Designing an antibody Fv against a bacterial DUF488 protein

The target is a bacterial DUF488 domain-containing protein, or possibly one domain of it, with this sequence: MLKLKRVYDGVSQQDGKRILVDGVWPRGIKKEDLEHDEWYKDIAPSADLRKWFDHDADKWEEFKKKYKKELKNQKELVDKIKEDADGHNVTLLYAAKETEHNQAVVIKEYIDGK

The site is mostly loop, with a few helical residues, and mixes acidic, polar and hydrophobic side chains. The binder is an antibody Fv that starts as: VH: QVQLQESGPGLVKPSETLSLTCTVSGFRIRFNRLHWVRQAPGKGLEWLGVIENPDTITYNTPFTSRLTISVDTSKNQFSLKLSSVTAADTAVYYCARQRHRFFSHWGQGTLVTVSS VL: EIVLTQSPDFQSVTPKEKVTITCRASQSVSNYLHWYQQKPDQSPKLLIKHASTLESGIPSRFSGSGSGTDFTLTINSLEAEDAATYYCQQSSNYPFTFGQGTKLEIK

The two are predicted to dock like this:
Amino acid sequence: MLKLKRVYDGVSQQDGKRILVDGVWPRGIKKEDLEHDEWYKDIAPSADLRKWFDHDADKWEEFKKKYKKELKNQKELVDKIKEDADGHNVTLLYAAKETEHNQAVVIKEYIDGK
Amino acid sequence: QVQLQESGPGLVKPSETLSLTCTVSGFRIRFNRLHWVRQAPGKGLEWLGVIENPDTITYNTPFTSRLTISVDTSKNQFSLKLSSVTAADTAVYYCARQRHRFFSHWGQGTLVTVSS
Amino acid sequence: EIVLTQSPDFQSVTPKEKVTITCRASQSVSNYLHWYQQKPDQSPKLLIKHASTLESGIPSRFSGSGSGTDFTLTINSLEAEDAATYYCQQSSNYPFTFGQGTKLEIK
Repeated sequence: MLKLKRVYDGVSQQDGKRILVDGVWPRGIKKEDLEHDEWYKDIAPSADLRKWFDHDADKWEEFKKKYKKELKNQKELVDKIKEDADGHNVTLLYAAKETEHNQAVVIKEYIDGK
Repeated sequence: QVQLQESGPGLVKPSETLSLTCTVSGFRIRFNRLHWVRQAPGKGLEWLGVIENPDTITYNTPFTSRLTISVDTSKNQFSLKLSSVTAADTAVYYCARQRHRFFSHWGQGTLVTVSS
Repeated sequence: EIVLTQSPDFQSVTPKEKVTITCRASQSVSNYLHWYQQKPDQSPKLLIKHASTLESGIPSRFSGSGSGTDFTLTINSLEAEDAATYYCQQSSNYPFTFGQGTKLEIK
């Protein structure tokens, strides 16, 4: 099952494989402090797209559309997540405070075919 | 440097409560899974439980009624209390840090003897 | 609960020989199987993580292999300092479990 969690929330065994999907390392956490199995840095939105979105909820539907276009170019990483989530829990980790309008939500929608 | 150190009384009377503290340095408890493991003299390693976060603690099944694991993040400490002890609870008690999927760092261990 | 069974329980070995220790899991643990060394009056020390990855600072004579249910720790050209008890440990599911241990002594 594909799950989403903030990096600042607690670790659980039920998280399964933990994959960081931010383009930059989360603020306030040393690399040795964060339990994660992978950092898929390249799956994150492009820097230009992230700056354009700038956490603006009014841009959310357009952000999803643009980011799903970028995800088409990340087939290798998307396929790894799909394969790992087949029969096992996989948790996408993100730093943003916004839990409903972030890149991890879009990755999950993309993989679920929505 | 990452370090863990167990502390507490080395002798506990039967039927009383065994109480230990693990003091950690070099990392923050908030972002780490921390475990208690024990080893009876001449025996193998036995997993007791884990704190995943202040809200989620998992105990090994035989200990669910007697074991309490807790954390004090302000002191960078986590603790074990085992109630109603018997001679079978005599062991070296270790705290351990999980990094990824393995125990990367162990405390020195502290022997607790349960005896009259 | 996932039971880990090590073999042998005990082995007396000559320096420079190759030593093989096995660990069998009662169900698949994928690669979430780790090996620890414990010397008398010391804490366990991580040797091999994720079945086959050597921990930093561990001599290259140690190696691990396997996946699923059958795992092997190998010591190529045993040294006297390798006399210890060795444990496998799974982290696939709670409760985490250890093998019963394999004690190596030097002849």

Binder residues carry the prefix H: for the heavy chain or L: for the light chain, and target residues have no prefix. Numbering is sequential along each chain. All structures and outcomes here are inferred from computer predictions, and none is measured. Each step makes one or more swaps in the baseline, the best design so far.

Problem: Hypothetically, would R to T at position H:99, with Y to A at position L:94, make this binder worse or better?

Solution: Far worse, by prediction. In the starting design, H:R99 lies against target E32 and L:Y94 against target Q13. With both shortened, the binder cannot be placed reliably, and neither swap can be singled out. The baseline stays.

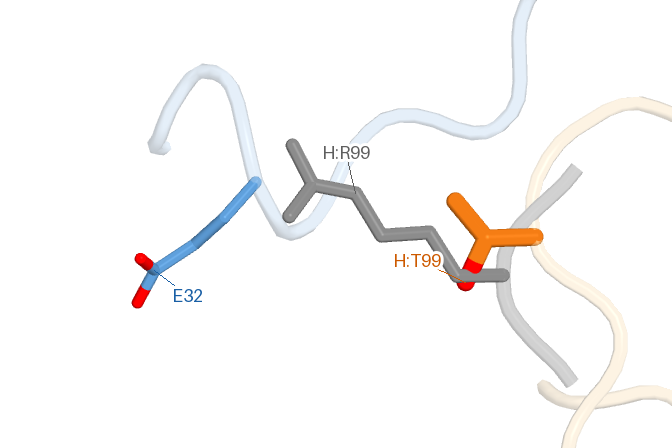
R to T at H:99 beside target E32, with the old side chain gray, the new one orange and target residues blue. The close-ups each come from a single predicted structure, whose polar contacts are dashed; the description keeps to bonds found in a majority of the models.

Problem: What does E to H at position H:52 do to predicted affinity?

Solution: It lowers it sharply. H:E52, in CDR-H2, rests on target S12 and hydrogen bonds to the Q13 backbone. The variant has no dependable pose, but a plausible inference is that the histidine ring cannot reproduce the carboxylate's hydrogen bond. Glutamate stays.

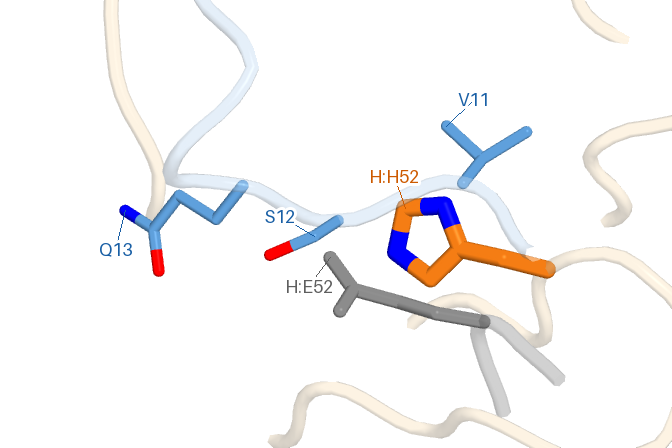
E to H at H:52, with target V11, S12 and Q13.

Problem: The claim is that F to L at position H:31 gives a better binder than the baseline. Agree or disagree?

Solution: Disagree; predicted binding is about equal. H:F31, in CDR-H1, sits against target Y8, I29 and D33. The smaller leucine keeps I29 and D33 and gives up Y8, suggesting that an aromatic ring is dispensable here. The swap is not carried forward.

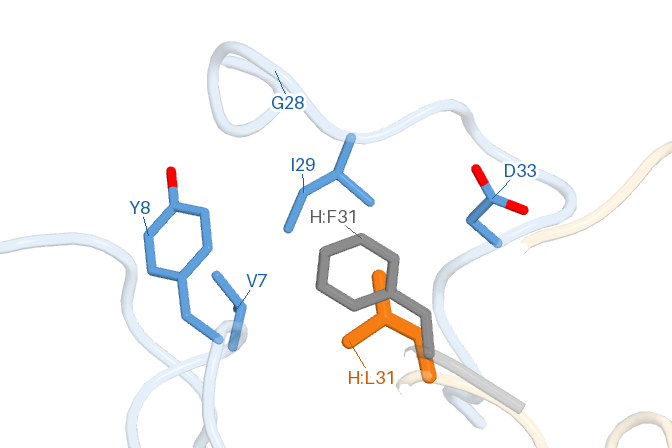
F to L at H:31, with target Y8, I29 and D33.

Problem: Where does R to S at position H:28, with N to S at position H:53, belong: stronger binder, weaker binder or no change?

Solution: No change is predicted. H:R28 hydrogen bonds to the backbone of target G28, and H:N53 lies on target G10. Neither serine holds a lasting contact, so those interactions appear to contribute little. The starting design remains the baseline.

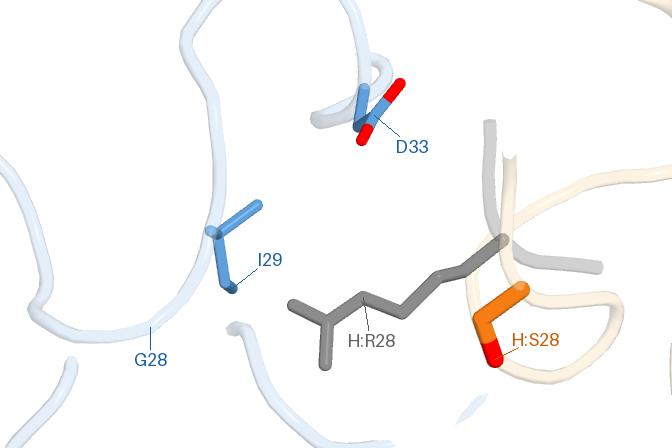
R to S at H:28, with target G28, I29 and D33.

Problem: Would Q to M at position H:98, with H to L at position H:100, make binding worse or better?

Solution: Better, in the prediction. Both lie in CDR-H3. H:98 only grazes target E35 before and after, while H:100 trades a hydrogen bond to the target H36 backbone for packing along E35, H36 and D37. Even charged residues offer carbon surfaces that leucine can cover, which may explain the gain, although the swaps are not separated. Both enter the baseline.

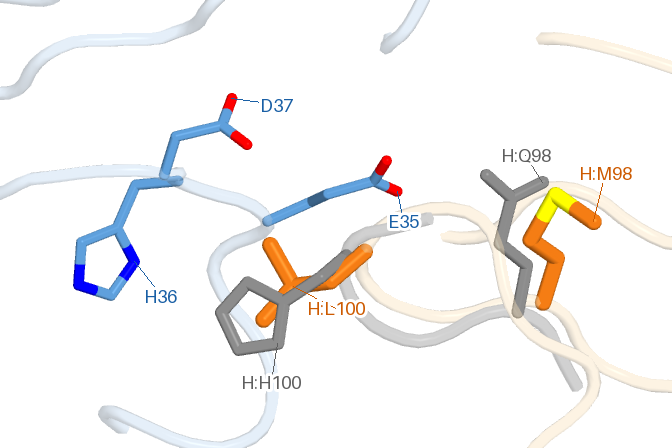
H to L at H:100 and Q to M at H:98, with target E35, H36 and D37.

Problem: What does R to V at position H:99, with L to Y at position H:100, do to affinity?

Solution: It lowers predicted affinity. H:R99 packs against target E32 and bonds to its backbone, whereas the short valine merely brushes E32 and E35. Tyrosine adds hydrogen bonds to target L34 and E35 but leaves D37, and H:R101 loses its bond to the target G16 backbone. Lost packing may outweigh the new bonds. Neither swap is kept.

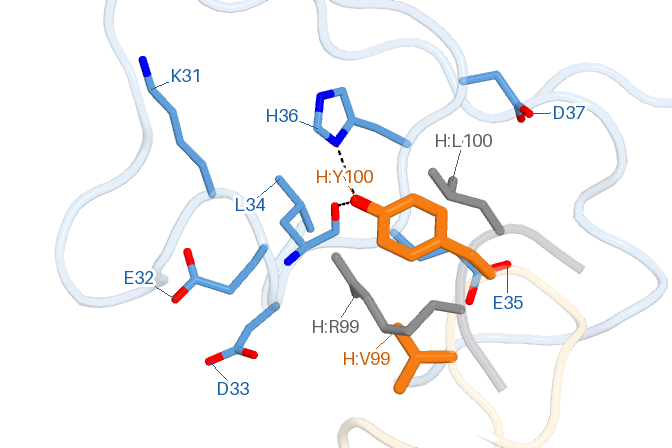
L to Y at H:100 and R to V at H:99, with target K31 through D37.

Problem: S to N at position L:92 is said to improve on the baseline. Agree or disagree?

Solution: Disagree; modelled binding is much the same. This CDR-L3 residue hydrogen bonds to target Q13 through its own backbone, which serine and asparagine supply alike. That probably explains the tolerance. Serine stays.

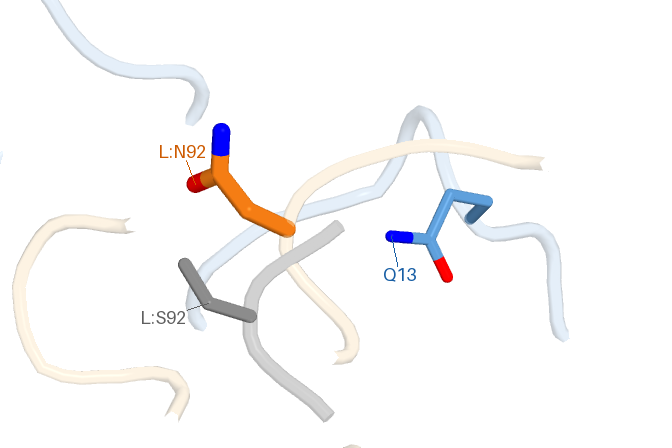
S to N at L:92, with target Q13.

Problem: On the present baseline, which bin fits F to L at position H:31: stronger, weaker or no change?

Solution: Stronger, as computed. Here phenylalanine only skims target V7, Y8, V11 and D33, while leucine settles against Y8 and D33. Elsewhere, H:R28 gains a bond to the target G28 backbone and H:R101 loses its bond to G16. The same swap is neutral in the starting design, so the altered CDR-H3 may shift how CDR-H1 meets the target. H:L31 joins the baseline.

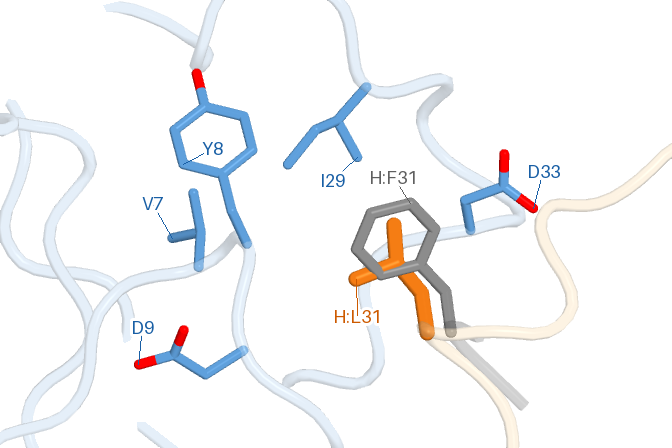
F to L at H:31, with target V7, Y8, I29 and D33.

Problem: Hypothetically, is the binder worse or better with R to F at position H:99?

Solution: Better binding is predicted. Arginine packs only against target E32, whereas phenylalanine spreads over E32, D33, L34 and E35. H:L31 also picks up target I29. Despite the acidity of this stretch, a broad ring seems to suit it better than a positive charge at this position. H:F99 is carried forward.

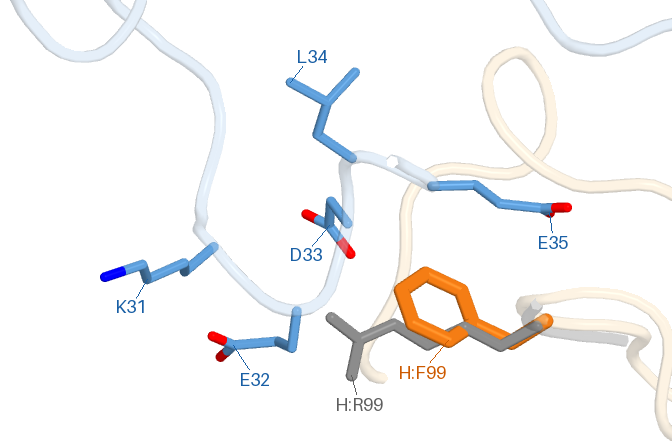
R to F at H:99, with target K31 through E35.

Problem: How does affinity respond to M to L at position H:98, with F to R at position H:99?

Solution: It is predicted to fall. H:98 remains at the fringe of target E35. Arginine hydrogen bonds to the backbones of target K31, E32 and L34, but the ring's packing is gone. Together with the previous step, this suggests that packing is worth more here, though H:L98 may also contribute. The baseline holds.

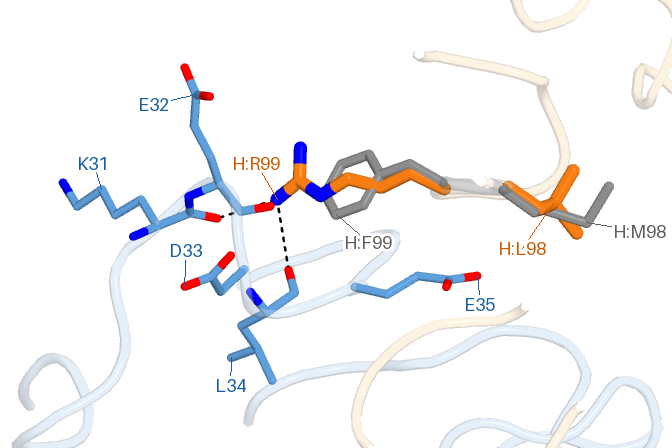
F to R at H:99 and M to L at H:98, with target K31 through E35.

Problem: The claim is that R to S at position H:28, with N to Q at position H:53, beats the baseline. Agree or disagree?

Solution: Agree; it is expected to bind better. H:28 exchanges its bond to the target G28 backbone for packing against D33. H:53, without a stable contact in the baseline, now just reaches target G10. H:N32 gains hydrogen bonds to target E35 and the D33 backbone, while H:R33 loses its salt bridge with E35.

The small serine may let CDR-H1 reseat itself. However, it brings no gain alongside H:S53 in the starting design, so the credit belongs to this pair in this setting. Both swaps are kept.

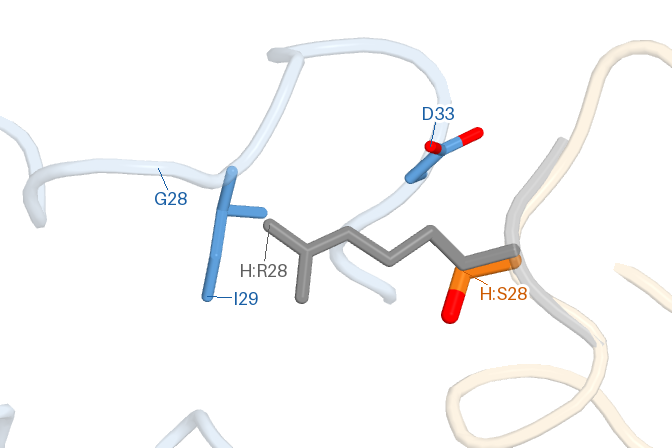
R to S at H:28, with target G28, I29 and D33.

Problem: Does L to G at position H:100 sort as stronger, weaker or no change?

Solution: Much weaker, by prediction. Leucine covers target E35 and H36 and bonds to E35 through its backbone. Glycine hardly reaches E35, and H:N32 loses its hydrogen bonds, although the H:R33 salt bridge returns. Removing the side chain probably both strips away packing and loosens the loop. Leucine stays.

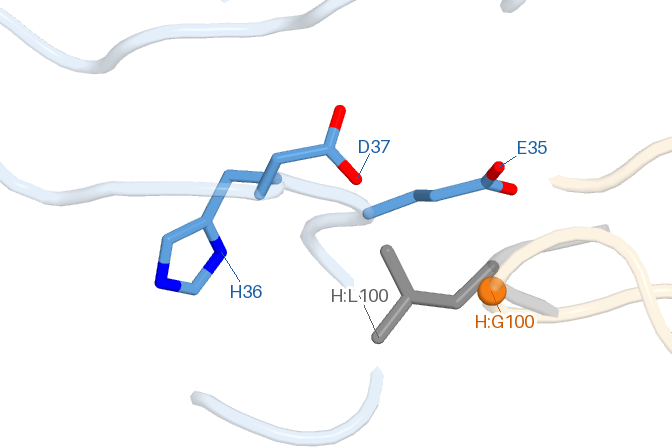
L to G at H:100, with target E35, H36 and D37.

Problem: Would R to K at position H:101 leave the binder worse or better?

Solution: Neither, as modelled. Arginine makes only glancing contact with target G16 and E35, and lysine is similarly loose near Q13, G16 and E35. Exchanging long, positive side chains at a lightly engaged position seems to matter little. The baseline is unchanged.

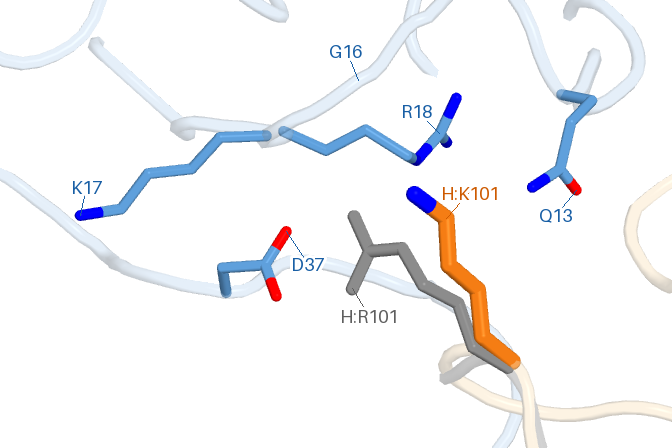
R to K at H:101, with target Q13, G16, K17, R18 and D37.

Problem: What happens to affinity with L to R at position H:100 and R to Y at position H:101?

Solution: Predicted affinity drops steeply. H:R100 keeps the backbone bond to target E35 and adds one to the H36 backbone, while its packing moves off E35 onto H36 and D37. H:Y101 lies against target Q13 and G16 and bonds to the G16 backbone. H:N32 loses its bond to E35. A looser hold on E35 may matter, but the contacts do not explain so large a fall. Both swaps are discarded.

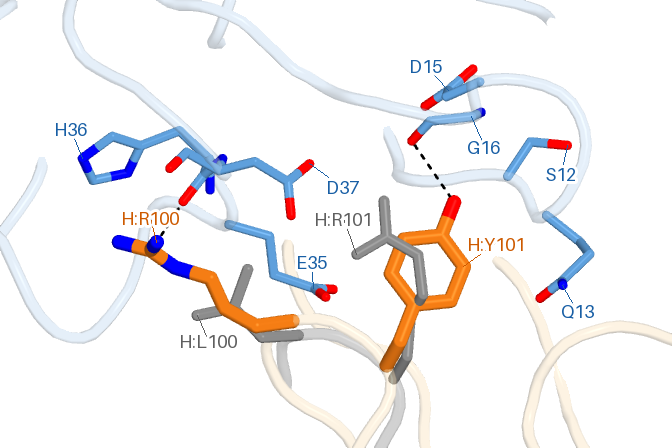
L to R at H:100 and R to Y at H:101, with target Q13, G16, E35, H36 and D37.

Problem: L to F at position H:100, with Y to I at position L:94, is claimed to give a better binder. Agree or disagree?

Solution: Disagree; computed binding is far worse. Phenylalanine keeps leucine's contacts with target E35 and H36, and isoleucine still meets target Q13, so the local contacts offer little explanation. Elsewhere, H:N32 loses its hydrogen bonds and H:R33 regains its salt bridge, hinting at a shifted fit that either swap could cause. The baseline stays.

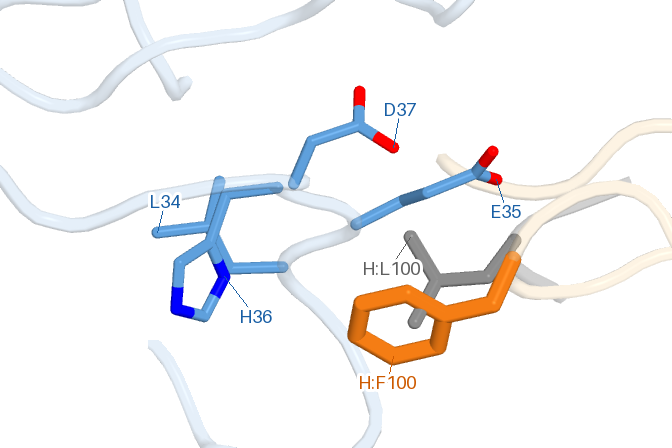
L to F at H:100, with target L34 through D37.

Problem: Which bin takes Y to R at position L:94: stronger binder, weaker binder or no change?

Solution: A far weaker binder is predicted. Tyrosine lies against target Q13, and the arginine variant has no trustworthy placement. A flat ring may support the glutamine in a way that a flexible, charged chain cannot. That reading also fits the pairs containing alanine or isoleucine here. Tyrosine stays.

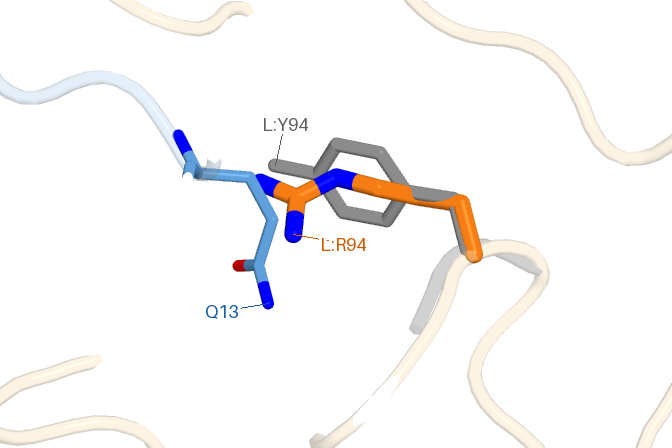
Y to R at L:94, laid onto the baseline's pose, with target Q13.

Problem: Hypothetically, would R to M at position H:33, with S to H at position L:91, make binding worse or better?

Solution: Much worse, in the prediction. Methionine preserves the packing against target V11 but cannot donate arginine's hydrogen bond to Q13. L:91 keeps its backbone bond to Q13, while H:N32 loses its bonds to target D33 and E35. The missing polar group or the histidine's added bulk could be responsible. Neither swap is kept.

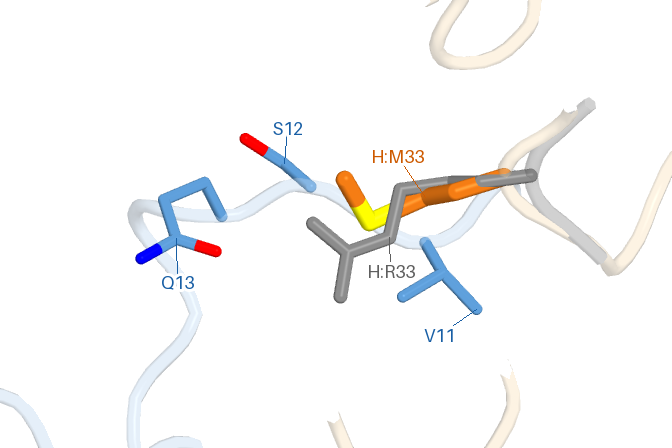
R to M at H:33, with target V11, S12 and Q13.

The best design overall carries H:S28, H:L31, H:Q53, H:M98, H:F99 and H:L100, with the light chain unchanged. It has a confidently modelled interface and is predicted to bind far better than the start. Its sequence is: VH: QVQLQESGPGLVKPSETLSLTCTVSGFSIRLNRLHWVRQAPGKGLEWLGVIEQPDTITYNTPFTSRLTISVDTSKNQFSLKLSSVTAADTAVYYCARMFLRFFSHWGQGTLVTVSS VL: EIVLTQSPDFQSVTPKEKVTITCRASQSVSNYLHWYQQKPDQSPKLLIKHASTLESGIPSRFSGSGSGTDFTLTINSLEAEDAATYYCQQSSNYPFTFGQGTKLEIK

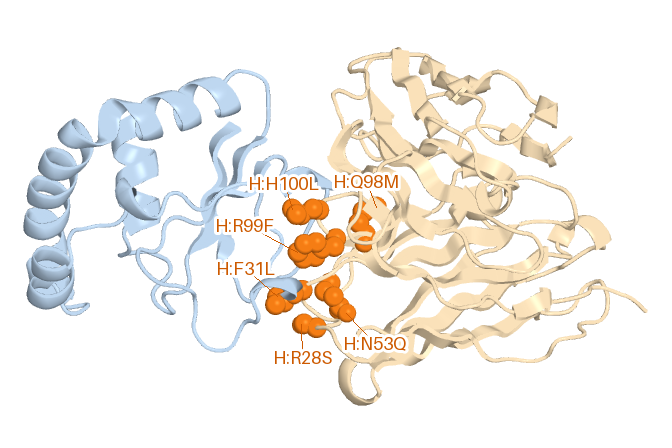
The final complex, with the target pale blue, the binder pale orange and side chains that differ from the start as orange spheres.

The predictions favor hydrophobic packing from CDR-H3 along target E32 to H36, with phenylalanine at H:99 and leucine at H:100. Leucine at H:31 covers target Y8 and I29. Polar contacts complete this side: H:R97 forms a salt bridge with target D33, and H:N32 bonds to D33 and E35. H:S28 and H:Q53 are supported only as a pair, and H:M98 only alongside H:L100.

Around target Q13, the predictions favor keeping glutamate at H:52 and tyrosine at L:94, and probably arginine at H:33, with L:F96 and the backbones of L:S91 and L:S92 completing the enclosure. Conservative swaps are tolerated at L:92 and H:101.

They disfavor glycine at H:100, histidine at H:52 and arginine at L:94, and every pair that puts a larger residue in place of H:L100 also fares worse. Extra hydrogen bonds or positive charge near this acidic site do not reliably improve predicted binding, particularly when they come at the cost of packing.